# Minibinder variants against a bacterial PIN domain-containing protein

A tryptophan on one of the target's helices was the landmark of this site, with side chains from two binder helices gathered around its ring. The target was a bacterial PIN domain-containing protein, and the design was a 65-residue minibinder.

Target sequence: MKILLDTHIFLWFISGDNRLSIDICNCIRDSGNEVYLSVVSIWECIVKYQLGKLPLPEPPEIYLPRQRNLHEIINLNVDEKSVTQLAKSPPLHRDPFDRMIICQALQHNLIIATVDKAIRNYQVRIL

Starting binder: MTAKEILNEYLDKAQNGELTPKEFEEVTDLFYEQVEENPGEDAELNKIFVTISLVFMKHTLQFLQ

Predicted complex (target, then binder):
């Protein structure tokens, strides 16, 4: 499977948080799967950390790329097609970071790992 | 000021590298409020907001290149 992690799933995985279901955790660890983290998730964490809304053990610009690489999770950049699709998409979800991540999942035909039920309002595959 | 004019001021800040995380939260809230109040303008306002978002993200992430 080709899996795109939402920001919370990634943070729970790297911290060993038990809110992450064992099934999702096993999918992330399965070497037969391609697991992606969007650069948008790193951006979201930097914004929230600078606002004092996200406690992390180190600055996110150092911590998150290192943890992503340590767990062999693939970086997903934002391309022009994903931007064009976002500009045409109705603003149904009030989280701009999630809107971008959903657009990347649609553009790249990825399955989103998330616990957010509001994402079901999009025609996106959910793990 | 119109919703479009306000969003374009935030876009100018973003393009100059002057947009802060707090200002991004402010323009995000403003965007969704204006889309709800002005449904005939949602496509144009969305294009401006997406541009603000991408420019701000690019400046925020330039150290990861």
């Amino acid at each position: 499977m080709k899996i795109l992690l939402d920001t919370h799933i990634f943070l729970w995985f790297i911290s060993g948080d038990n809110r992450l279901s064992i099934d999702i955790c096993n999918c992330i660890r399965d070497s037969g799967n391609e697991v992606y983290l969007s650069v948008v998730s790193i951006w979201e964490c930097i914004v929230k950390y600078q606002l004092g809304k996200l406690p992390l053990p180190e600055p996110p610009e150092i911590y998150l790329p290192r943890q992503r690489n340590l767990h062999e999770i693939i970086n997903l950049n934002v391309d022009e097609k994903s931007v064009t699709q976002l500009a045409k998409s109705p603003p149904l979800h009030r989280d701009p970071f999630d809107r971008m991540i959903i657009c990347q999942a649609l553009q790249h035909n990825l399955i989103i790992a998330t616990v957010d039920k509001a994402i079901r309002n999009y025609q996106v595959r959910i793990l | 000021m119109t919703a479009k004019e306000i969003l374009n001021e935030y876009l100018d800040k973003a393009q100059n590298g002057e947009l802060t995380p707090k200002e991004f939260e402010e323009v995000t809230d403003l965007f969704y409020e204006q889309v709800e109040e002005n449904p005939g303008e949602d496509a144009e306002l969305n294009k401006i907001f997406v541009t603000i978002s991408l420019v701000f993200m690019k400046h925020t992430l330039q150290f990861l290149q």

Every structure here was predicted, and every binding outcome was computed from those models rather than measured. Each mutant was built on, and compared with, the best design so far, called the reference.

## Around the tryptophan

The first replacement was M57V in binder helix 3, where Met57 lay against the target's Val40, Trp43 and Val78. Modeling suggested that it loosened binding greatly compared with the starting design, which remained the reference. No reliable complex emerged, so there were no new contacts to inspect. Valine is shorter than methionine and branches next to the backbone, so it probably could not reach across this hydrophobic patch.

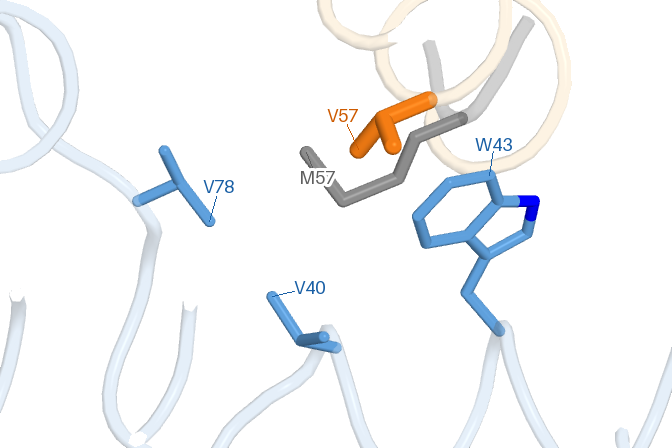
M57V beside target Val40, Trp43 and Val78, with the old side chain in gray, the new one in orange and target residues in blue. Each close-up shows one of several predicted models, with close polar atoms joined by dashes; a bond that most other predictions lack is treated as absent in the text.

The next mutant combined D29Q in helix 2 with T60M in helix 3. Asp29 only grazed target Arg94, while Thr60 rested on target Trp43 and Ile46. The predicted effect was strongly unfavorable for binding, and neither replacement was kept. The binder could not be placed with confidence. Methionine may have been too large for the space beside Trp43, although its effect could not be separated from that of D29Q.

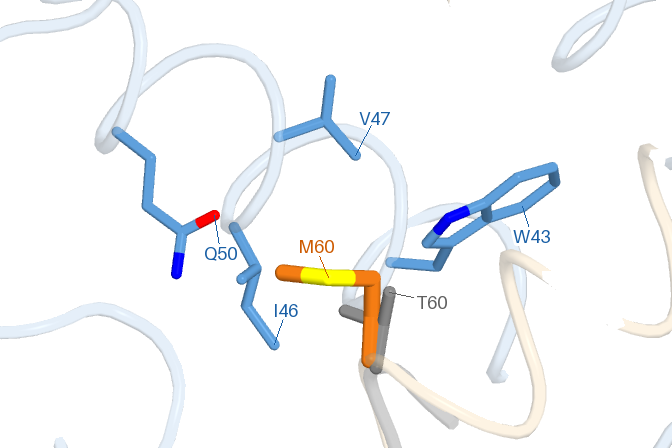
T60M, with the mutant laid onto the earlier design's pose, near target Trp43, Ile46, Val47 and Gln50.

## Helix 2 and the far end of helix 3

Y32D replaced a helix 2 tyrosine that lay along target Pro91, His93 and Arg94 and hydrogen-bonded to the His93 backbone. When it was introduced into the reference, predicted binding declined, so tyrosine stayed. Asp32 still touched Arg94 and formed a salt bridge with it, but the Pro91 and His93 contacts disappeared. Binder Asn46 also lost its hydrogen bond to target Leu86, and binder Leu61 lost contact with target Ile42. A charge pair was apparently poor compensation for a ring that covered the loop and bonded to its backbone.

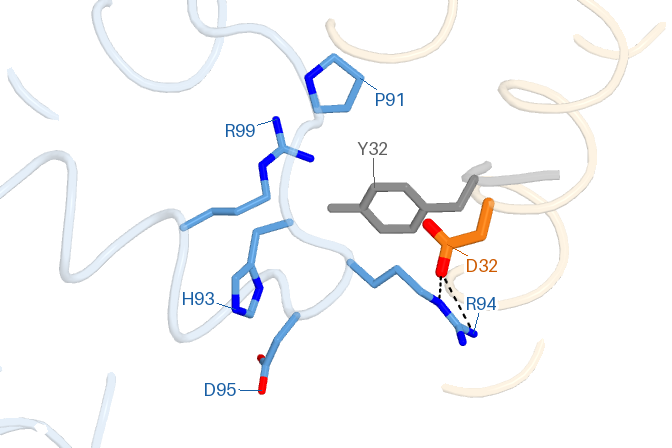
Y32D with target Pro91, His93, Arg94, Asp95 and Arg99.

Early in helix 2, P21V changed a proline that sat against target Gln50 and Leu51. This mutant was predicted to engage the target far less strongly than the reference did, and it was set aside. It gave no dependable binding geometry. Proline's compact ring restricts the backbone and often suits the start of a helix, so its shape may have mattered more than hydrophobicity alone.

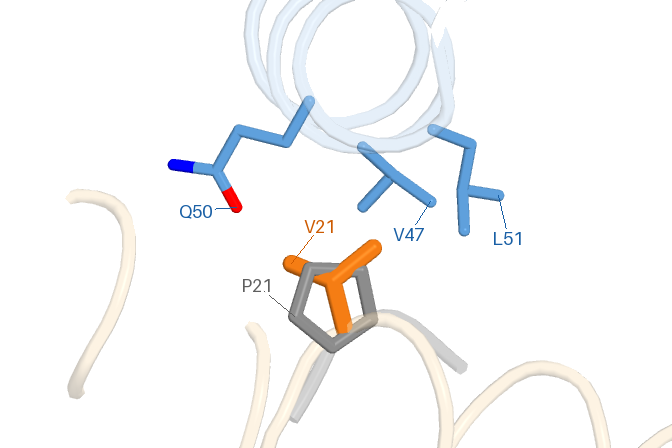
P21V next to target Val47, Gln50 and Leu51.

M57Y and L64Y came together in helix 3, where Met57 touched target Val40, Trp43 and Val78, and Leu64 touched target Ile42. The modeled complex suggested that the pair loosened binding, and the reference stood. Tyr57 kept Trp43 and Val78 but exchanged Val40 for Val39, while Tyr64 reached target Ile46 and Glu61 as well as Ile42. Elsewhere, binder Tyr32 gained a hydrogen bond to target Arg99, binder Asn46 lost its bonds to target Leu86 and Ala87, and binder Leu61 came off Ile42. The bulkier rings may have shifted the binder, adding local contacts at the expense of distant ones, though neither was tested alone.

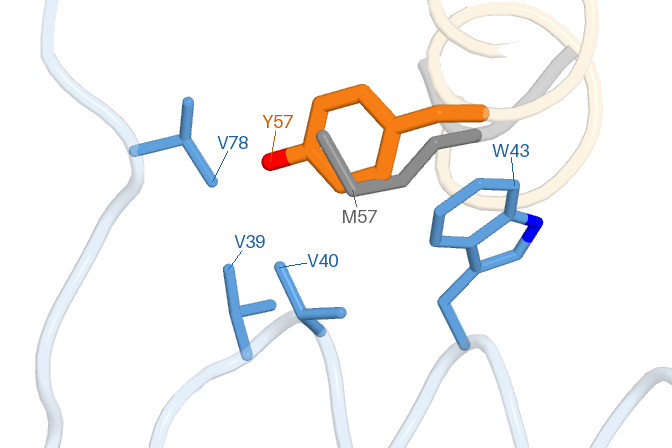
M57Y among target Val39, Val40, Trp43 and Val78.

T28Q altered a helix 2 threonine that leaned on target Pro96. Its computed effect on binding was very unfavorable, and Thr28 was retained. With no trustworthy complex to examine, one plausible reading was that the longer glutamine did not fit where the helix passed close to the target loop.

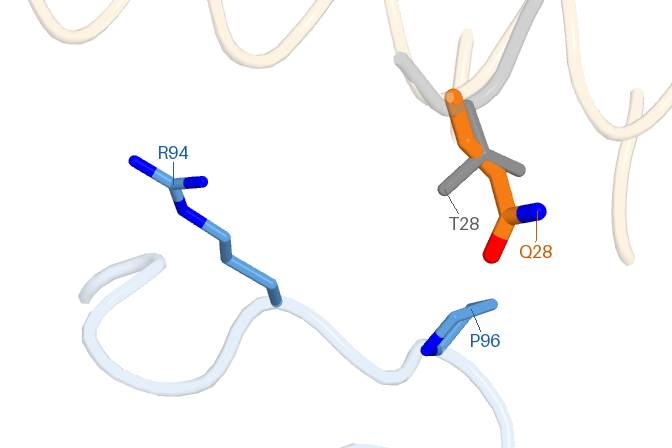
T28Q near target Arg94 and Pro96.

## Along helix 3

V50I was paired with M57K. Val50 contacted target Leu86 and Ala87, and Met57 occupied the patch formed by target Val40, Trp43 and Val78. When both were introduced, predicted binding fell sharply, and both were dropped. The model found no convincing placement for the binder. Burying a lysine charge among hydrophobic residues would be costly, but the extra bulk of Ile50 could also have contributed.

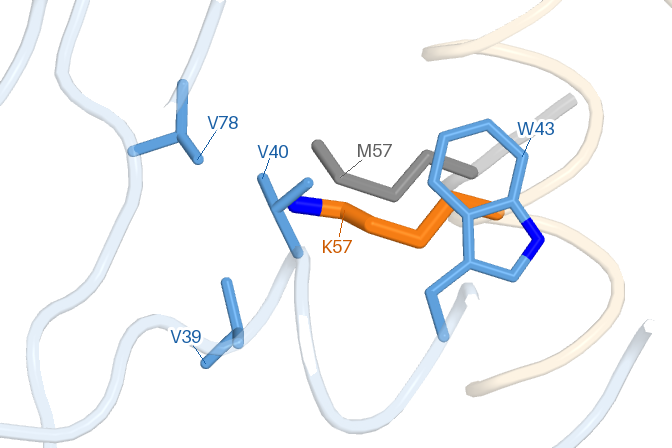
M57K with target Val39, Val40, Trp43 and Val78.

T60I changed only the threonine lying on target Trp43 and Ile46. The mutant was predicted to bind much more weakly than the reference and was not carried forward. Its bound arrangement was uncertain. Both isoleucine and the earlier methionine add bulk and remove a hydroxyl, so position 60 may have needed threonine's small size, its polarity, or both.

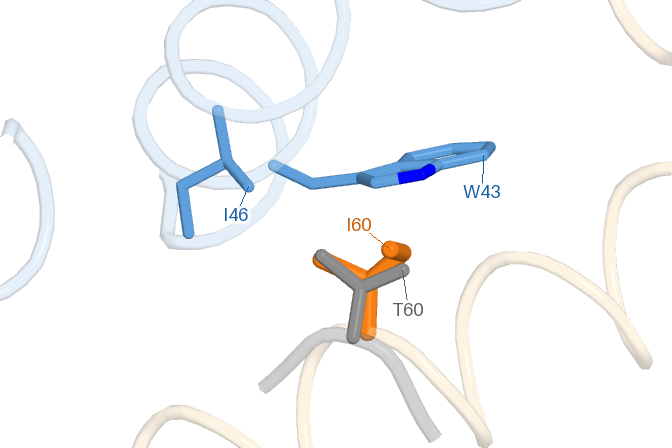
T60I beside target Trp43 and Ile46.

N46V replaced an asparagine that hydrogen-bonded to target Arg99 and to the backbone of target Leu86, Ala87 and Ser89. Modeling pointed to much looser binding, so Asn46 stayed. No well-defined complex resulted. An asparagine amide can both donate and accept hydrogen bonds, whereas a valine side chain can do neither, so the replacement likely removed a polar anchor.

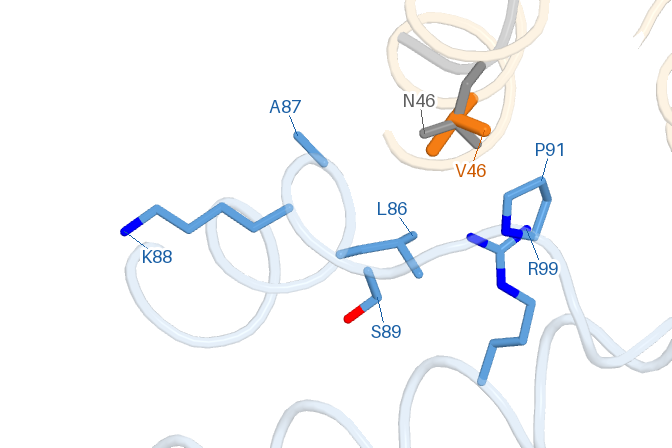
N46V with target Leu86, Ala87, Lys88, Ser89, Pro91 and Arg99.

F49Y added a hydroxyl to the ring resting on target Pro96. The predicted effect was unfavorable for binding, leaving the reference unchanged. Tyr49 still met Pro96, but binder Thr28 no longer did, and binder Asn46 lost its bond to the target's Leu86 backbone. Making room for the hydroxyl may have nudged these neighbors out of position.

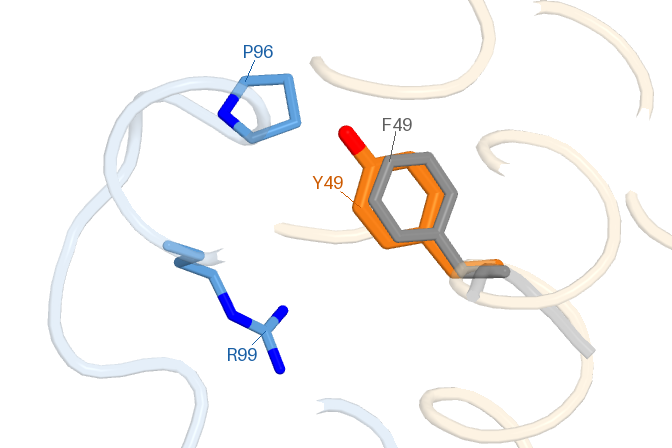
F49Y near target Pro96 and Arg99.

D42A replaced an aspartate early in helix 3 that made no persistent contact with the target. When it was introduced, predicted binding improved greatly, and this mutant became the reference. Ala42 had no lasting target contact either, so the contacts did not explain the gain. Alanine favors helices more than aspartate does and may have steadied the segment carrying Asn46. Removing a charge from an acidic stretch of the binder was another possible cause.

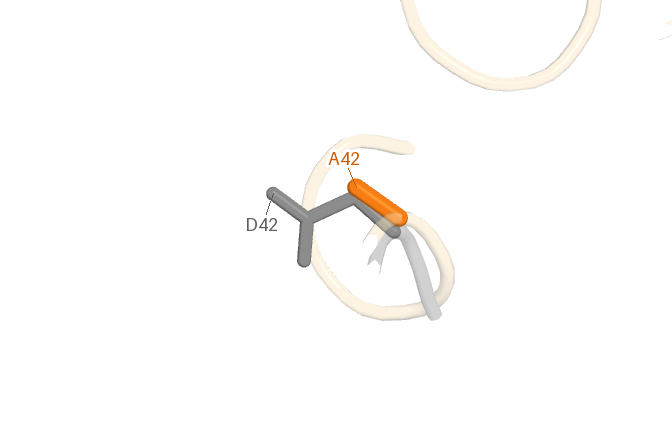
D42A, with no target residue close enough to be drawn.

On the Ala42 background, M57I again replaced the methionine spanning target Val40, Trp43 and Val78. This mutant was computed to engage the target far less strongly than the reference did, and it was discarded. Ile57 touched only Trp43. Binder Leu61 also lost target Val39 and Ile42, and binder Phe63 lost target Ile46. Taken with the valine, tyrosine and lysine mutants, this suggested that the patch preferred a long, flexible, uncharged side chain.

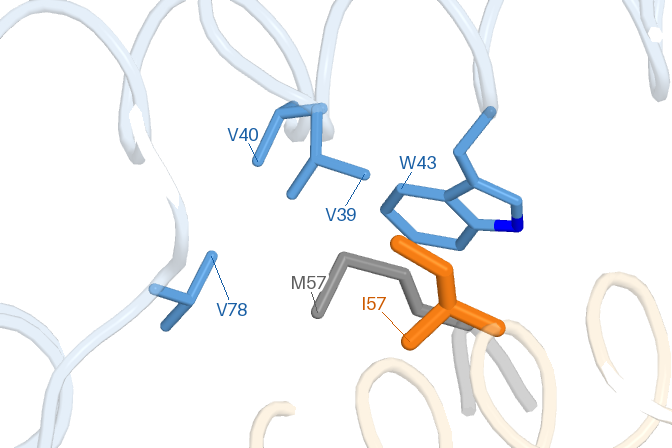
M57I among target Val39, Val40, Trp43 and Val78.

## Across both helices

F24L and E36D were made together in helix 2. In the reference, Phe24 nestled against target Trp43, Pro96 and Phe97, and Glu36 formed a salt bridge with target Arg94. Modeling suggested that the pair loosened binding severely, so neither was adopted. The complex was too uncertain to interpret. Leucine may have underfilled the aromatic pocket, the shorter aspartate may have fallen short of Arg94, or both.

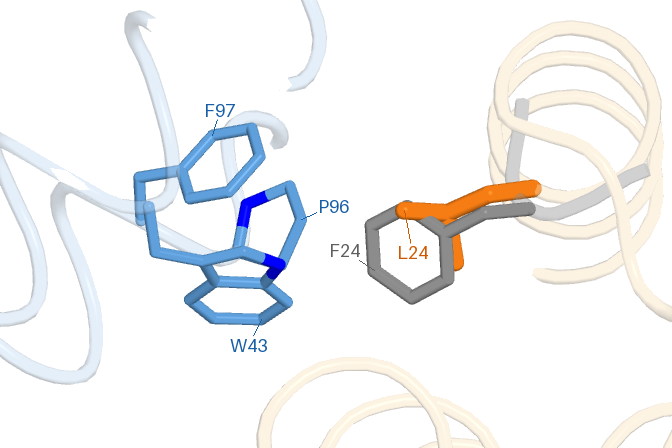
F24L with target Trp43, Pro96 and Phe97.

E23D in helix 2 came with Q62R in helix 3, and neither original residue touched the target consistently. The predicted effect was favorable for binding, and both joined Ala42 in the new reference. Asp23 and Arg62 also lacked stable target contacts, so the interface offered no direct explanation. A change in surface charge or in the binder's own stability was possible, but neither replacement could be credited alone.

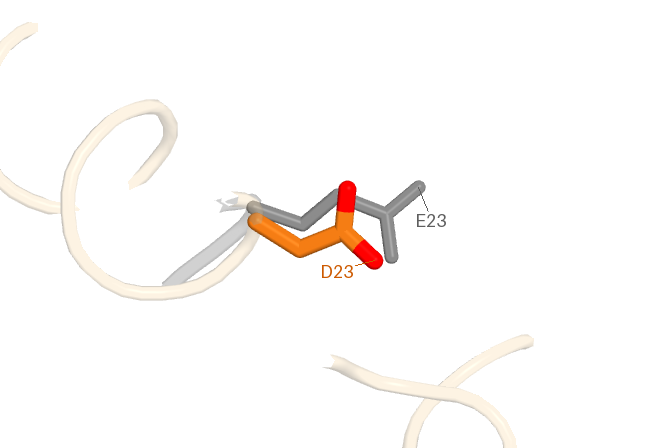
E23D, with no target residue near enough to appear.

The following mutant carried P21M in helix 2 and S53I in helix 3. Pro21 now contacted target Val47, Gln50 and Leu51, while Ser53 just brushed target Trp43 and Met100. With both introduced, predicted binding declined steeply, and the reference was kept. No credible bound structure was obtained. As with P21V, losing the proline may have been costly, although isoleucine could also have crowded the space near Trp43.

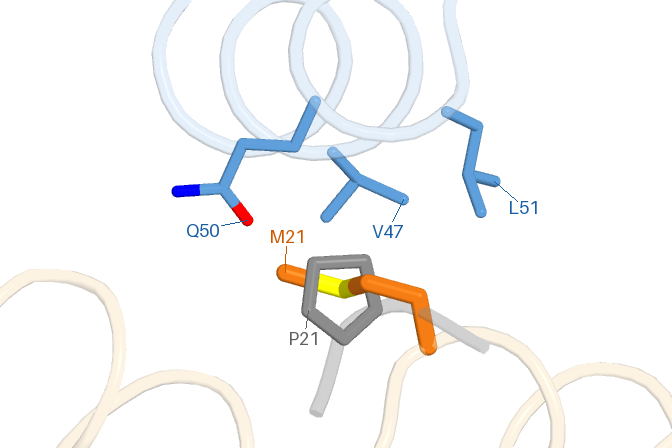
P21M next to target Val47, Gln50 and Leu51.

F56H replaced a helix 3 phenylalanine that lay against target Trp43 and Val47. The mutant was predicted to engage the target more strongly than the reference did, and the replacement was kept. His56 gave up Val47 but stayed against Trp43 and formed a hydrogen bond with it. Histidine offers a flat ring with polar nitrogens, which probably suited a tryptophan that presents both an aromatic surface and an NH group.

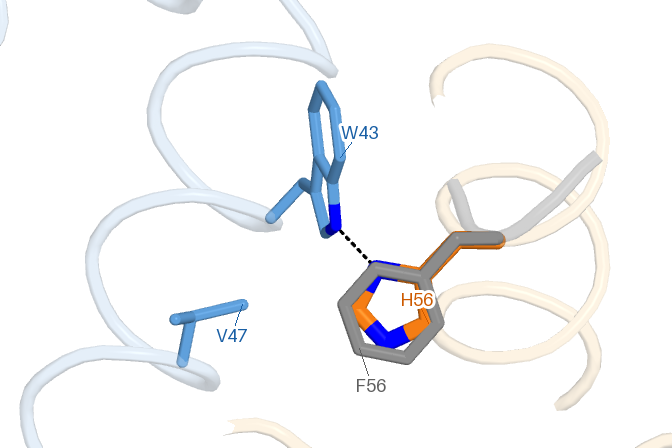
F56H beside target Trp43 and Val47.

## The whole interface

The best design overall carried E23D, D42A, F56H and Q62R. Its predicted binding was far better than that of the starting design, and its interface was modeled with confidence.

Final binder: MTAKEILNEYLDKAQNGELTPKDFEEVTDLFYEQVEENPGEAAELNKIFVTISLVHMKHTLRFLQ

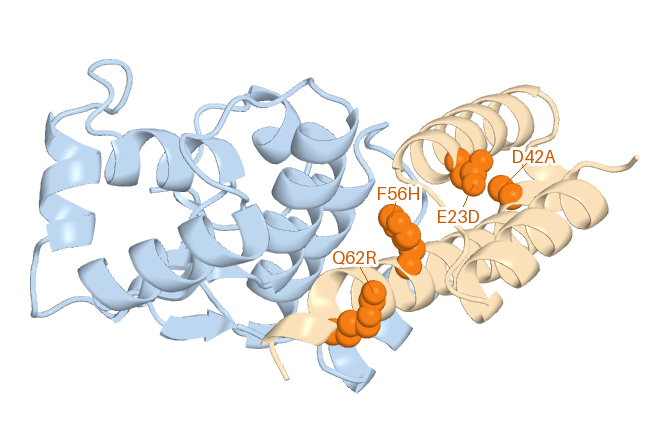
The final complex, with the target in pale blue, the binder in pale orange and the side chains that differ from the start as orange spheres.

Around target Trp43, the predictions favored a closely fitted set of binder side chains: flexible Met57, small Thr60 and a ring able to hydrogen-bond at His56. Binder Phe24 and Leu61 completed that surround, although the former was changed only in a pair and the latter never. Nearby, the models preferred proline at binder position 21, against target Gln50 and Leu51.

Along the target stretch from Leu86 to Arg99, they favored the binder's Asn46 for backbone hydrogen bonds, Tyr32 to cover the loop, and compact Thr28 and nonpolar Phe49 against target Pro96. Away from direct contact, they favored alanine at binder position 42, and Asp23 together with Arg62.

The changes to avoid, by these predictions, were branched, bulky or charged replacements for Met57, larger side chains at positions 28, 49 and 60, and the loss of Pro21 or the Asn46 amide. Trading the Tyr32 ring for a salt bridge also fared poorly. This target appeared to reward close fit and well-placed hydrogen bonds more than added bulk.